# Designing a minibinder against a bacterial peptidase C39 domain

An isoleucine, set in a helix directly after an aspartate, marks the centre of the site considered here. It belongs to our target, a bacterial peptidase C39 domain-containing protein, and the binder is a 63-residue minibinder. Every structure and outcome below is computed from predicted complexes, and none is measured.

Target sequence: MLLNKVPFYPQEDYQCGPASLAGVMNYWGVDIKPEDIAKEIYSSSARGTLDIDMLIYANKKGFHARQYAGNWEDLKTKIDGGYPLIVLVDYGFFVYRADHFMVVVGYNEDGVTVNSGKTGHAFIEKEKFLRSWGKANYWTLFIKK

Starting binder: MRYALRLLRRDGTPVPDAEIVLSPERFARYRAVLREEGLDPDDPASWDRIGLHSEFRVELVEV

Backbone model:
């Protein structure tokens, strides 16, 4: 299943939150650029965007937004229903954390298709995805109009 | 002991479904961000400062 109408906004790692929001908001018909989002919610102290500011921004723009701990069945249900998901993954090891926001735009039995960093429609194997998502406690942000 | 960040409107009414439950690791990260901004993470008012650059208020709550 692939939601091919979710635009991809390539960004440096520190701007992945604004790029993810821009992709989903444009999918729902709100014309906004990641640069404009970053002006409001990028934090140099956080070296990125705090997840509470993602929720604040979505509400400010009039979206229904809910943050929760997701799972594979929920992800499939949401994508099948036409809802891309913003997820947080942790690519770190041992005590090092490397949190990253990205947009899940598709899936198959072997994994997910994501818009992430500088790569649109990147494929991530299911086991790898679930591991990195699990390190971020399956952090998921659902946004709809 | 678990904490959450709750989103409020400027008039104090809660925004429905707008809550983030913090894992211990994420709670520690938020405390570090507050310290980097020169705020005391043990002062409840510091947590509202996260949202003062927006139209919303942020409240740290125990859940």

That central residue is target Ile52. At the start, binder Leu5, Ile20 and Val58 reach it from three strands, and Tyr30 from the first helix. Binder Arg26 forms a salt bridge with target Asp51, while binder Phe56, in a loop, rests against target Ile56, Asn59 and Lys60.

Each step edits the incumbent, the best design so far, and is compared with it. Edits always name binder residues.

## Step 1

Binding of the target after Val15→Ala + Ile20→Ala is predicted to deteriorate sharply. Binder Val15, in a loop, only grazes target Asn59, but Ile20, on the second strand, lies against target Asp51, Ile52, Leu55 and Gln67. The variant cannot be placed reliably on the target. Removing Ile20's hydrophobic bulk is the likelier cause, and the starting design remains the incumbent.

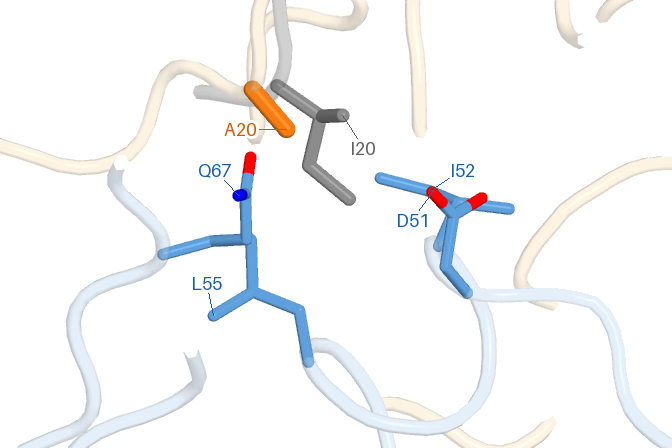
Ile20→Ala overlaid on the earlier pose, with the old side chain gray, the new one orange, and target Asp51, Ile52, Leu55 and Gln67 blue. The close-ups each come from a single predicted structure, whose polar contacts are dashed; the discussion ignores those that don't recur across predictions.

## Step 2

Arg29→Ala + Glu37→Gln + Glu55→Asp is predicted to weaken binding. Removing binder Arg29 from the helix might seem helpful, since it lies near the similarly charged target Arg97. However, the binder adopts another pose: Ala29 meets target Ile56, Gln37 trades target Ser45 for a faint contact with Gln67, and Asp55 leaves the edge of target Lys60 to hydrogen-bond with the backbone of target Arg97. These contacts describe a rearranged complex, so no single edit can be blamed. All three are dropped.

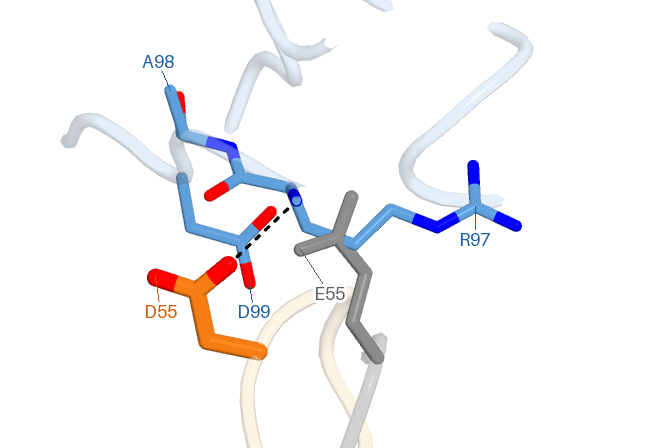
Glu55→Asp near target Arg97, Ala98 and Asp99, with the old binder overlaid on the new pose.

## Step 3

The Glu19→Leu + Gly51→Met variant is expected to bind less avidly than the incumbent. On the binder's second strand, position 19 merely skims target Leu55 and Gln67, before and after. In the binder loop, Gly51 brushes target Ile56, whereas Met51 finds no lasting partner. The added hydrophobic groups gain nothing, though the contacts do not explain the loss. Neither edit is kept.

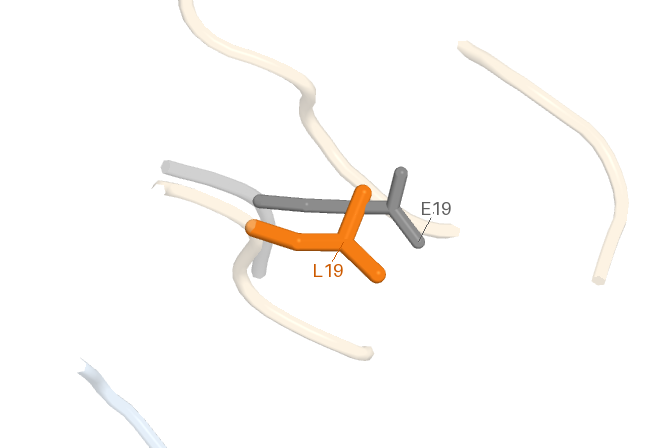
Glu19→Leu, with no target residue near enough to be drawn.

## Step 4

Predicted binding after Asp17→Ala + Ser54→Met falls steeply. Binder Asp17 sits in a loop against target His64 and Arg66, a sensible neighbourhood for a carboxylate, while Ser54, in another loop, hardly reaches target Ile56. No dependable arrangement emerges for the variant. Losing the acid or accommodating the long methionine could each be responsible, and the incumbent stands.

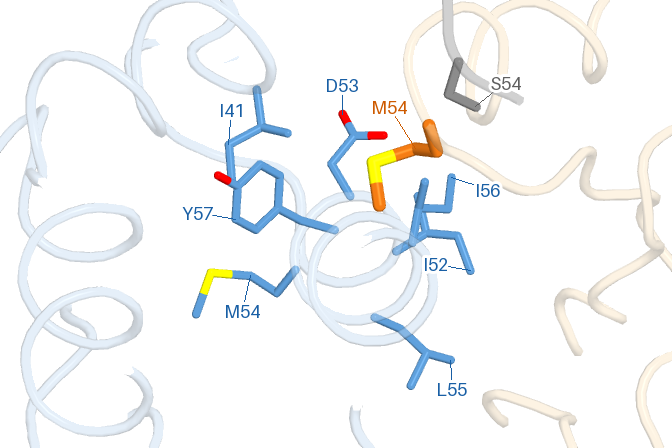
Ser54→Met overlaid on the earlier pose, near target Ile41 and the stretch from Ile52 to Tyr57.

## Step 5

Arg2→Leu + His53→Phe strengthens binding in the model. Binder position 2 stays clear of the target with either side chain. In the loop, His53 only grazes target Glu40 and Asp53, but Phe53 settles among target Glu40, Ile41, Ile56, Tyr57 and Lys60. A nonpolar ring suits this patch of isoleucines, tyrosine and the aliphatic stems of charged residues, so it probably supplies the gain. Both edits enter the new incumbent.

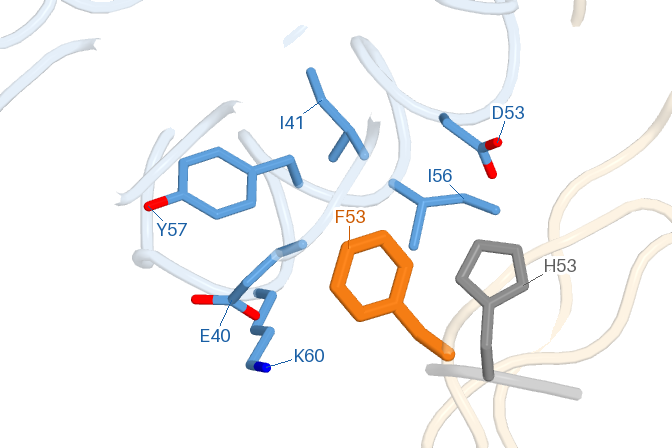
His53→Phe with target Glu40, Ile41, Asp53, Ile56, Tyr57 and Lys60.

## Step 6

The Leu52→Phe + Phe56→Gly variant is predicted to bind less avidly than the incumbent. Binder Leu52 lies against target Ile41 and Asp53, and Phe56 covers target Ile56, Asn59 and Lys60. The variant docks differently, with Phe52 on target Leu50 and Gly56 just within reach of target Arg97. Enlarging one loop side chain while removing another plausibly spoils the loop's fit. The edits are discarded.

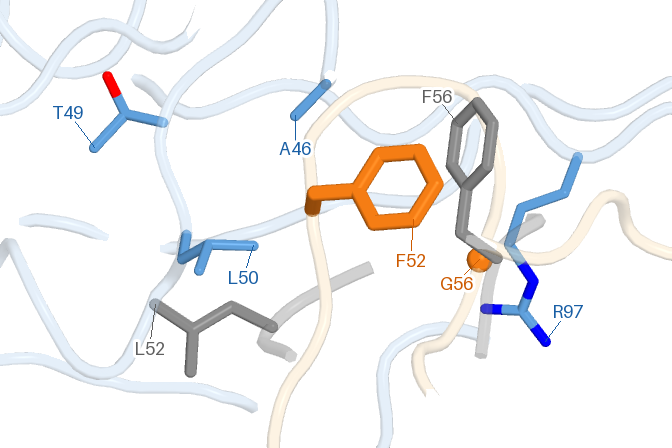
Leu52→Phe + Phe56→Gly near target Ala46, Thr49, Leu50 and Arg97, with the old binder overlaid on the new pose.

## Step 7

Binding after Val21→Asn + Glu37→Lys + Phe56→Tyr is predicted to improve greatly. Binder Val21 scarcely meets target Gln67, whereas Asn21 forms a backbone hydrogen bond with it. Lys37 retains the helix's contact with target Ser45, and Tyr56 retains the ring's contacts with target Ile56, Asn59 and Lys60.

The binder loop also gains contacts: Ile50 with target Leu50, Leu52 with target Ser43, and Phe53 with target Asp53. This suggests closer seating overall, with credit that cannot be divided. All three edits are carried forward.

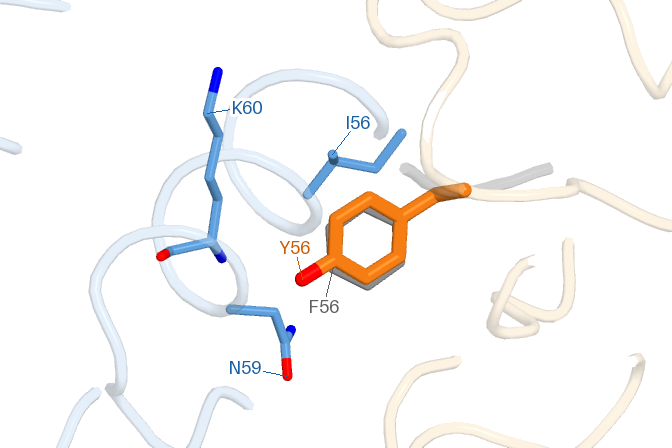
Phe56→Tyr beside target Ile56, Asn59 and Lys60.

## Step 8

Ile20→Ala + Lys37→Arg + Phe53→Ala is predicted to weaken binding severely. Binder Ala20 only skims the surface around target Ile52 and Leu55 that isoleucine covers, and Ala53 leaves the phenylalanine's patch nearly empty. Arg37 adds hydrogen bonds to target Ser43 and Ser45, and binder Tyr30 gains one to the backbone of target Asp51. These polar gains apparently cannot repay the lost hydrophobic burial, and the incumbent is retained.

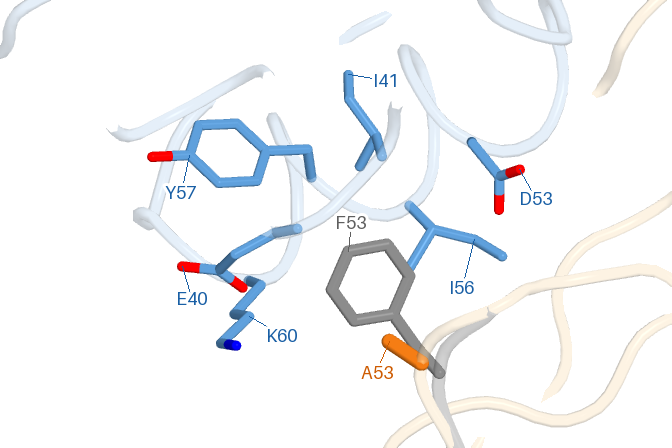
Phe53→Ala with target Glu40, Ile41, Asp53, Ile56, Tyr57 and Lys60.

## Step 9

The Ala18→Val + Tyr30→Phe + Glu55→Asp variant is expected to bind far less avidly than the incumbent. Binder Val18 adds target Ala65 to its contact with Leu55, Asp55 preserves the salt bridge that Glu55 now makes with target Lys60, and binder Tyr56 gains a hydrogen bond to target Asn59.

The conspicuous loss is at binder Tyr30, which hydrogen-bonds to target Asp51 and the backbone of target Ile52. Phe30, lacking the hydroxyl, contacts only target Leu50. Binder Leu5, Ile20 and Val33 also lose contacts, suggesting that the hydroxyl helps position the whole binder. Nothing is kept.

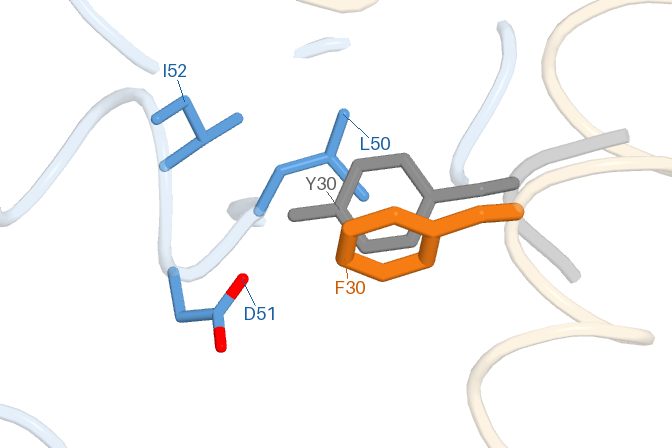
Tyr30→Phe beside target Leu50, Asp51 and Ile52.

## Step 10

Modelled binding after Leu7→Asp + Glu19→Asp deteriorates markedly. Binder Leu7, on the first strand, rests against target Ile56 and Asn59, while Glu19 is peripheral. The variant has no trustworthy pose. A charge pressed against an isoleucine loses water without gaining a partner, which makes Asp7 the stronger suspect. The incumbent stays.

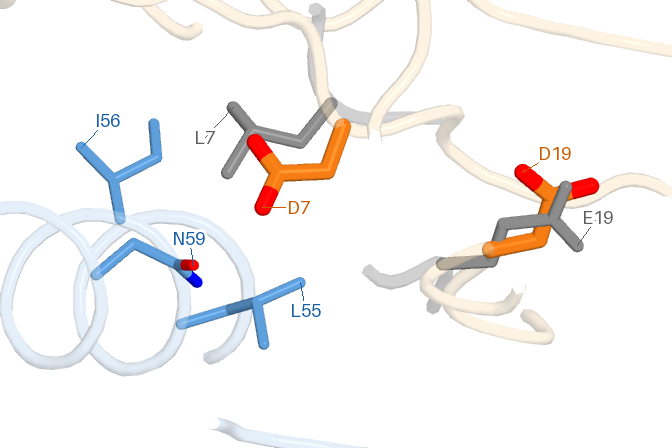
Leu7→Asp + Glu19→Asp overlaid on the earlier pose, near target Leu55, Ile56 and Asn59.

## Step 11

Arg26→Asn + Tyr30→Ile greatly weakens predicted binding. In the incumbent's helix, Arg26 forms salt bridges with target Asp51 and Asp99, and neutral Asn26 offers only a hydrogen bond to Asp51. Binder Ile30, shorter than tyrosine, makes no persistent contact, and binder Arg29 loses its hydrogen bond to the backbone of target Ala46. The helix seems to lose much of its grip, and both edits are dropped.

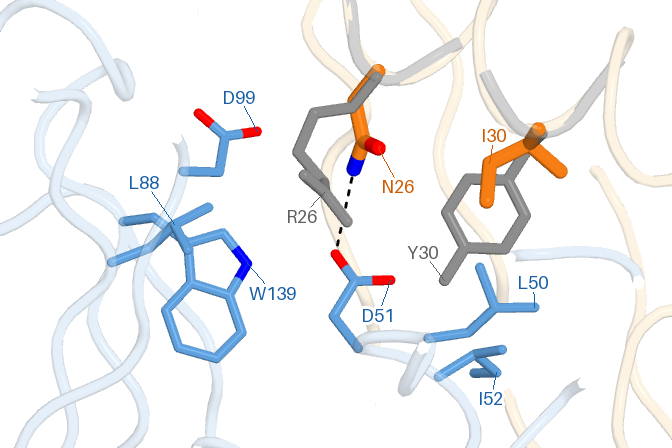
Arg26→Asn + Tyr30→Ile with target Leu50, Asp51, Ile52, Leu88, Asp99 and Trp139.

## Step 12

The Glu36→Asp + Glu55→Arg variant is predicted to bind much less avidly than the incumbent. Binder Glu36 reaches from the helix to target Ser45, but the shorter Asp36 has no stable partner. Arg55 gives up the salt bridge with target Lys60 and, in an altered pose, makes a backbone hydrogen bond to target Asp99. Repulsion from the lysine may contribute to the shift. The incumbent is unchanged.

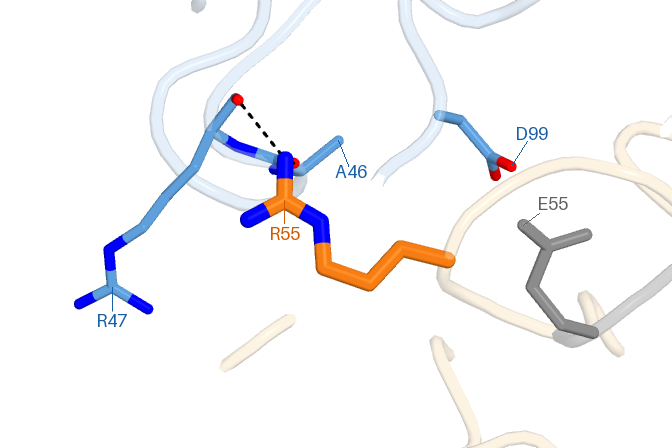
Glu55→Arg near target Ala46, Arg47 and Asp99, with the old binder overlaid on the new pose.

## Step 13

Binding after Arg29→Ala + Glu55→Asp is computed to drop sharply, and no reliable complex emerges. Alanine cannot make binder Arg29's hydrogen bond to the backbone of target Ala46. Aspartate at binder position 55 can still reach target Lys60, as step 9 shows, which points toward the missing arginine. Yet every variant with Asp55 has fared worse, so it is not cleared. Neither edit is adopted.

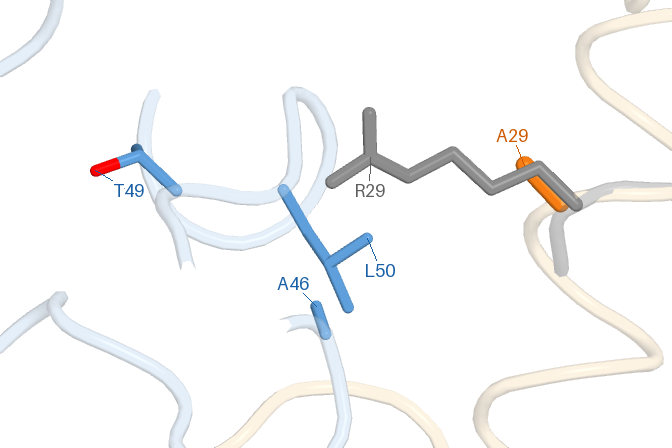
Arg29→Ala overlaid on the earlier pose, near target Ala46, Thr49 and Leu50.

## Step 14

Arg26→Glu + Tyr30→His is expected to weaken binding substantially. Binder Glu26 finds a salt bridge with target Arg97, but places a negative charge near target Asp51 and Asp99. Binder His30 still hydrogen-bonds to target Asp51, yet loses tyrosine's packing and its bond to the target Ile52 backbone. Binder Arg29 again releases target Ala46. The new ion pair seems a poor exchange for these losses, and the incumbent holds.

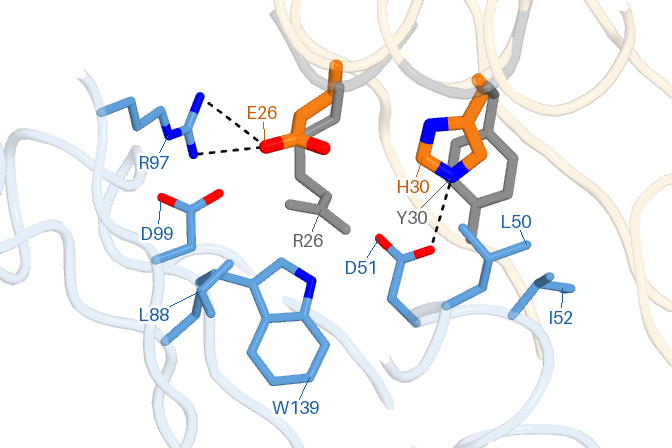
Arg26→Glu + Tyr30→His with target Leu50, Asp51, Ile52, Arg97 and Asp99 among the residues drawn.

## Step 15

The Asp17→Gln + Leu52→Phe variant is predicted to bind far less avidly than the incumbent, and its placement is uncertain. Binder Asp17 lies against target Arg66, and glutamine removes its complementary charge. Binder Leu52 fits against target Ile41, Ser43 and Asp53, with a backbone hydrogen bond to the last, and a rigid ring may be too bulky there. Both positions have figured in earlier losses, so either could be responsible. The edits are set aside.

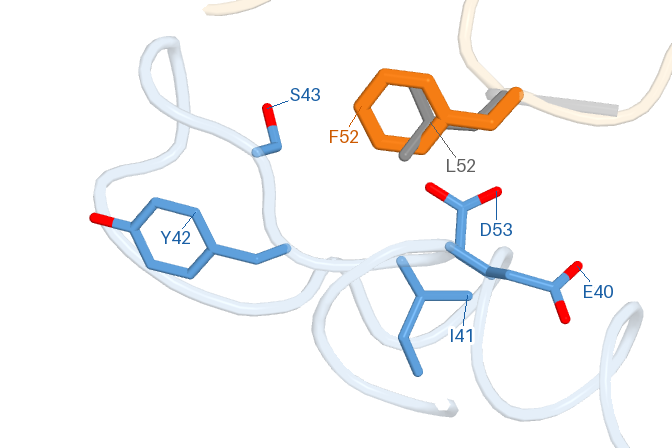
Leu52→Phe near target Glu40, Ile41, Tyr42, Ser43 and Asp53.

## Step 16

Predicted binding after Ile20→Val + Arg26→Tyr deteriorates. Binder Val20 still covers target Asp51, Ile52 and Leu55 but no longer reaches Gln67. Binder Tyr26 lies against target Asp51 and Leu88, in place of the arginine's salt bridges. The loss is milder than in other variants at these positions, perhaps because both replacements preserve some packing. The incumbent remains.

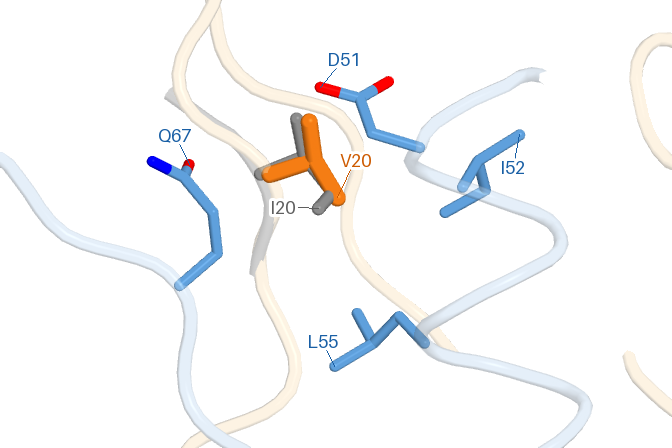
Ile20→Val with target Asp51, Ile52, Leu55 and Gln67.

## Step 17

Ser23→Ala + Glu36→Gln weakens binding heavily in the model. Binder Ser23, in the loop before the helix, touches and hydrogen-bonds to target Asn137, and alanine lacks its hydroxyl. Gln36 keeps the length of the glutamate beside target Ser45 but removes its charge. The variant gives no convincing pose, a larger effect than these modest contacts explain. Both edits are rejected.

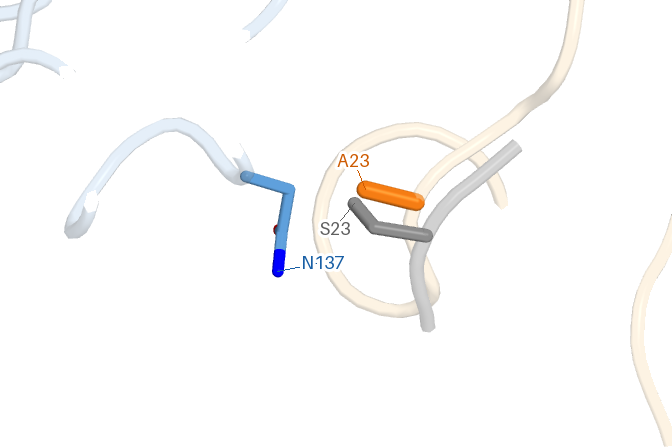
Ser23→Ala overlaid on the earlier pose, beside target Asn137.

## Step 18

The Gly51→Lys + Ser54→Pro variant is expected to bind more avidly than the incumbent. Binder Gly51 only brushes target Asp53, whereas Lys51 lies against target Ile56, and binder Tyr56 gains a hydrogen bond to target Asn59. Pro54, like the serine, has no regular target contact, but may stiffen the loop. Length alone is unlikely to explain Lys51's contact, since methionine found no partner there in step 3. Both edits are kept.

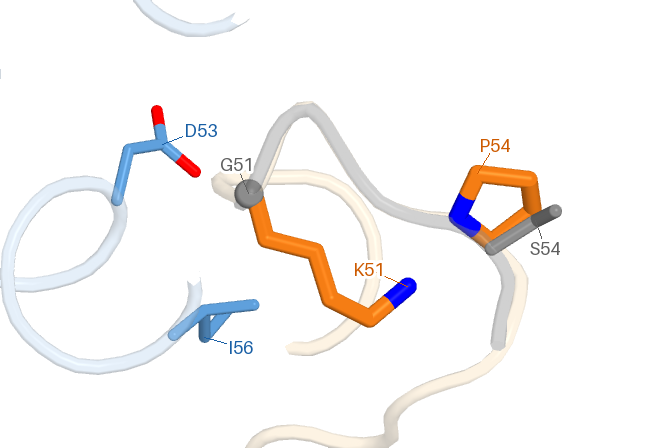
Gly51→Lys + Ser54→Pro near target Asp53 and Ile56.

## The resulting design

The step 18 variant is the best overall, with a confidently modelled interface and far better predicted binding than the start. It carries Arg2→Leu + Val21→Asn + Glu37→Lys + Gly51→Lys + His53→Phe + Ser54→Pro + Phe56→Tyr.

Final binder: MLYALRLLRRDGTPVPDAEINLSPERFARYRAVLREKGLDPDDPASWDRIKLFPEYRVELVEV

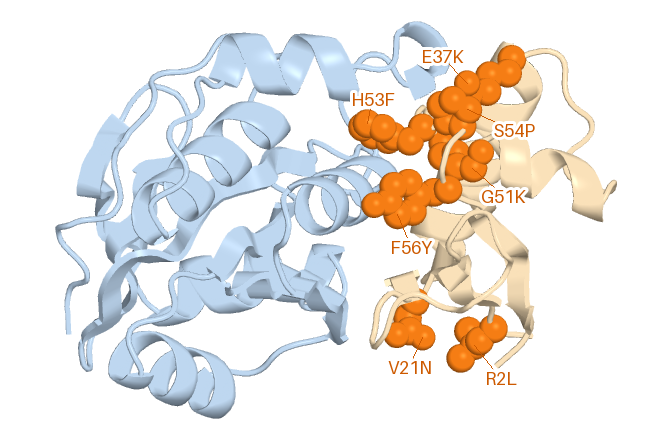
The final complex, with the target pale blue, the binder pale orange, and side chains that differ from the start as orange spheres.

## What this target wants

No edit is tested alone, so these preferences are inferences. The predictions favor a hydrophobic cover over target Ile52, Leu55 and Ile56, supplied by binder Leu5, Leu7, Ile20 and Val58. Around target Asp51, they favor binder Arg26 for its positive charge and Tyr30 for both ring and hydroxyl, with Arg29 bonding to the target Ala46 backbone.

In the binder loop, they favor leucine at 52, phenylalanine at 53 in the patch around target Ile41 and Tyr57, glutamate at 55 opposite target Lys60, and tyrosine at 56 beside target Asn59. Binder Lys51 with Pro54 is favored as a pair, and Asn21 with Lys37 in the company of Tyr56.

The predictions argue against shrinking binder positions 20 and 53, placing an acid at 7 or 26, enlarging Leu52 and replacing Tyr30. They also counsel care with binder Asp17, Ser23 and Glu36, whose contacts look minor but whose replacement accompanies large losses.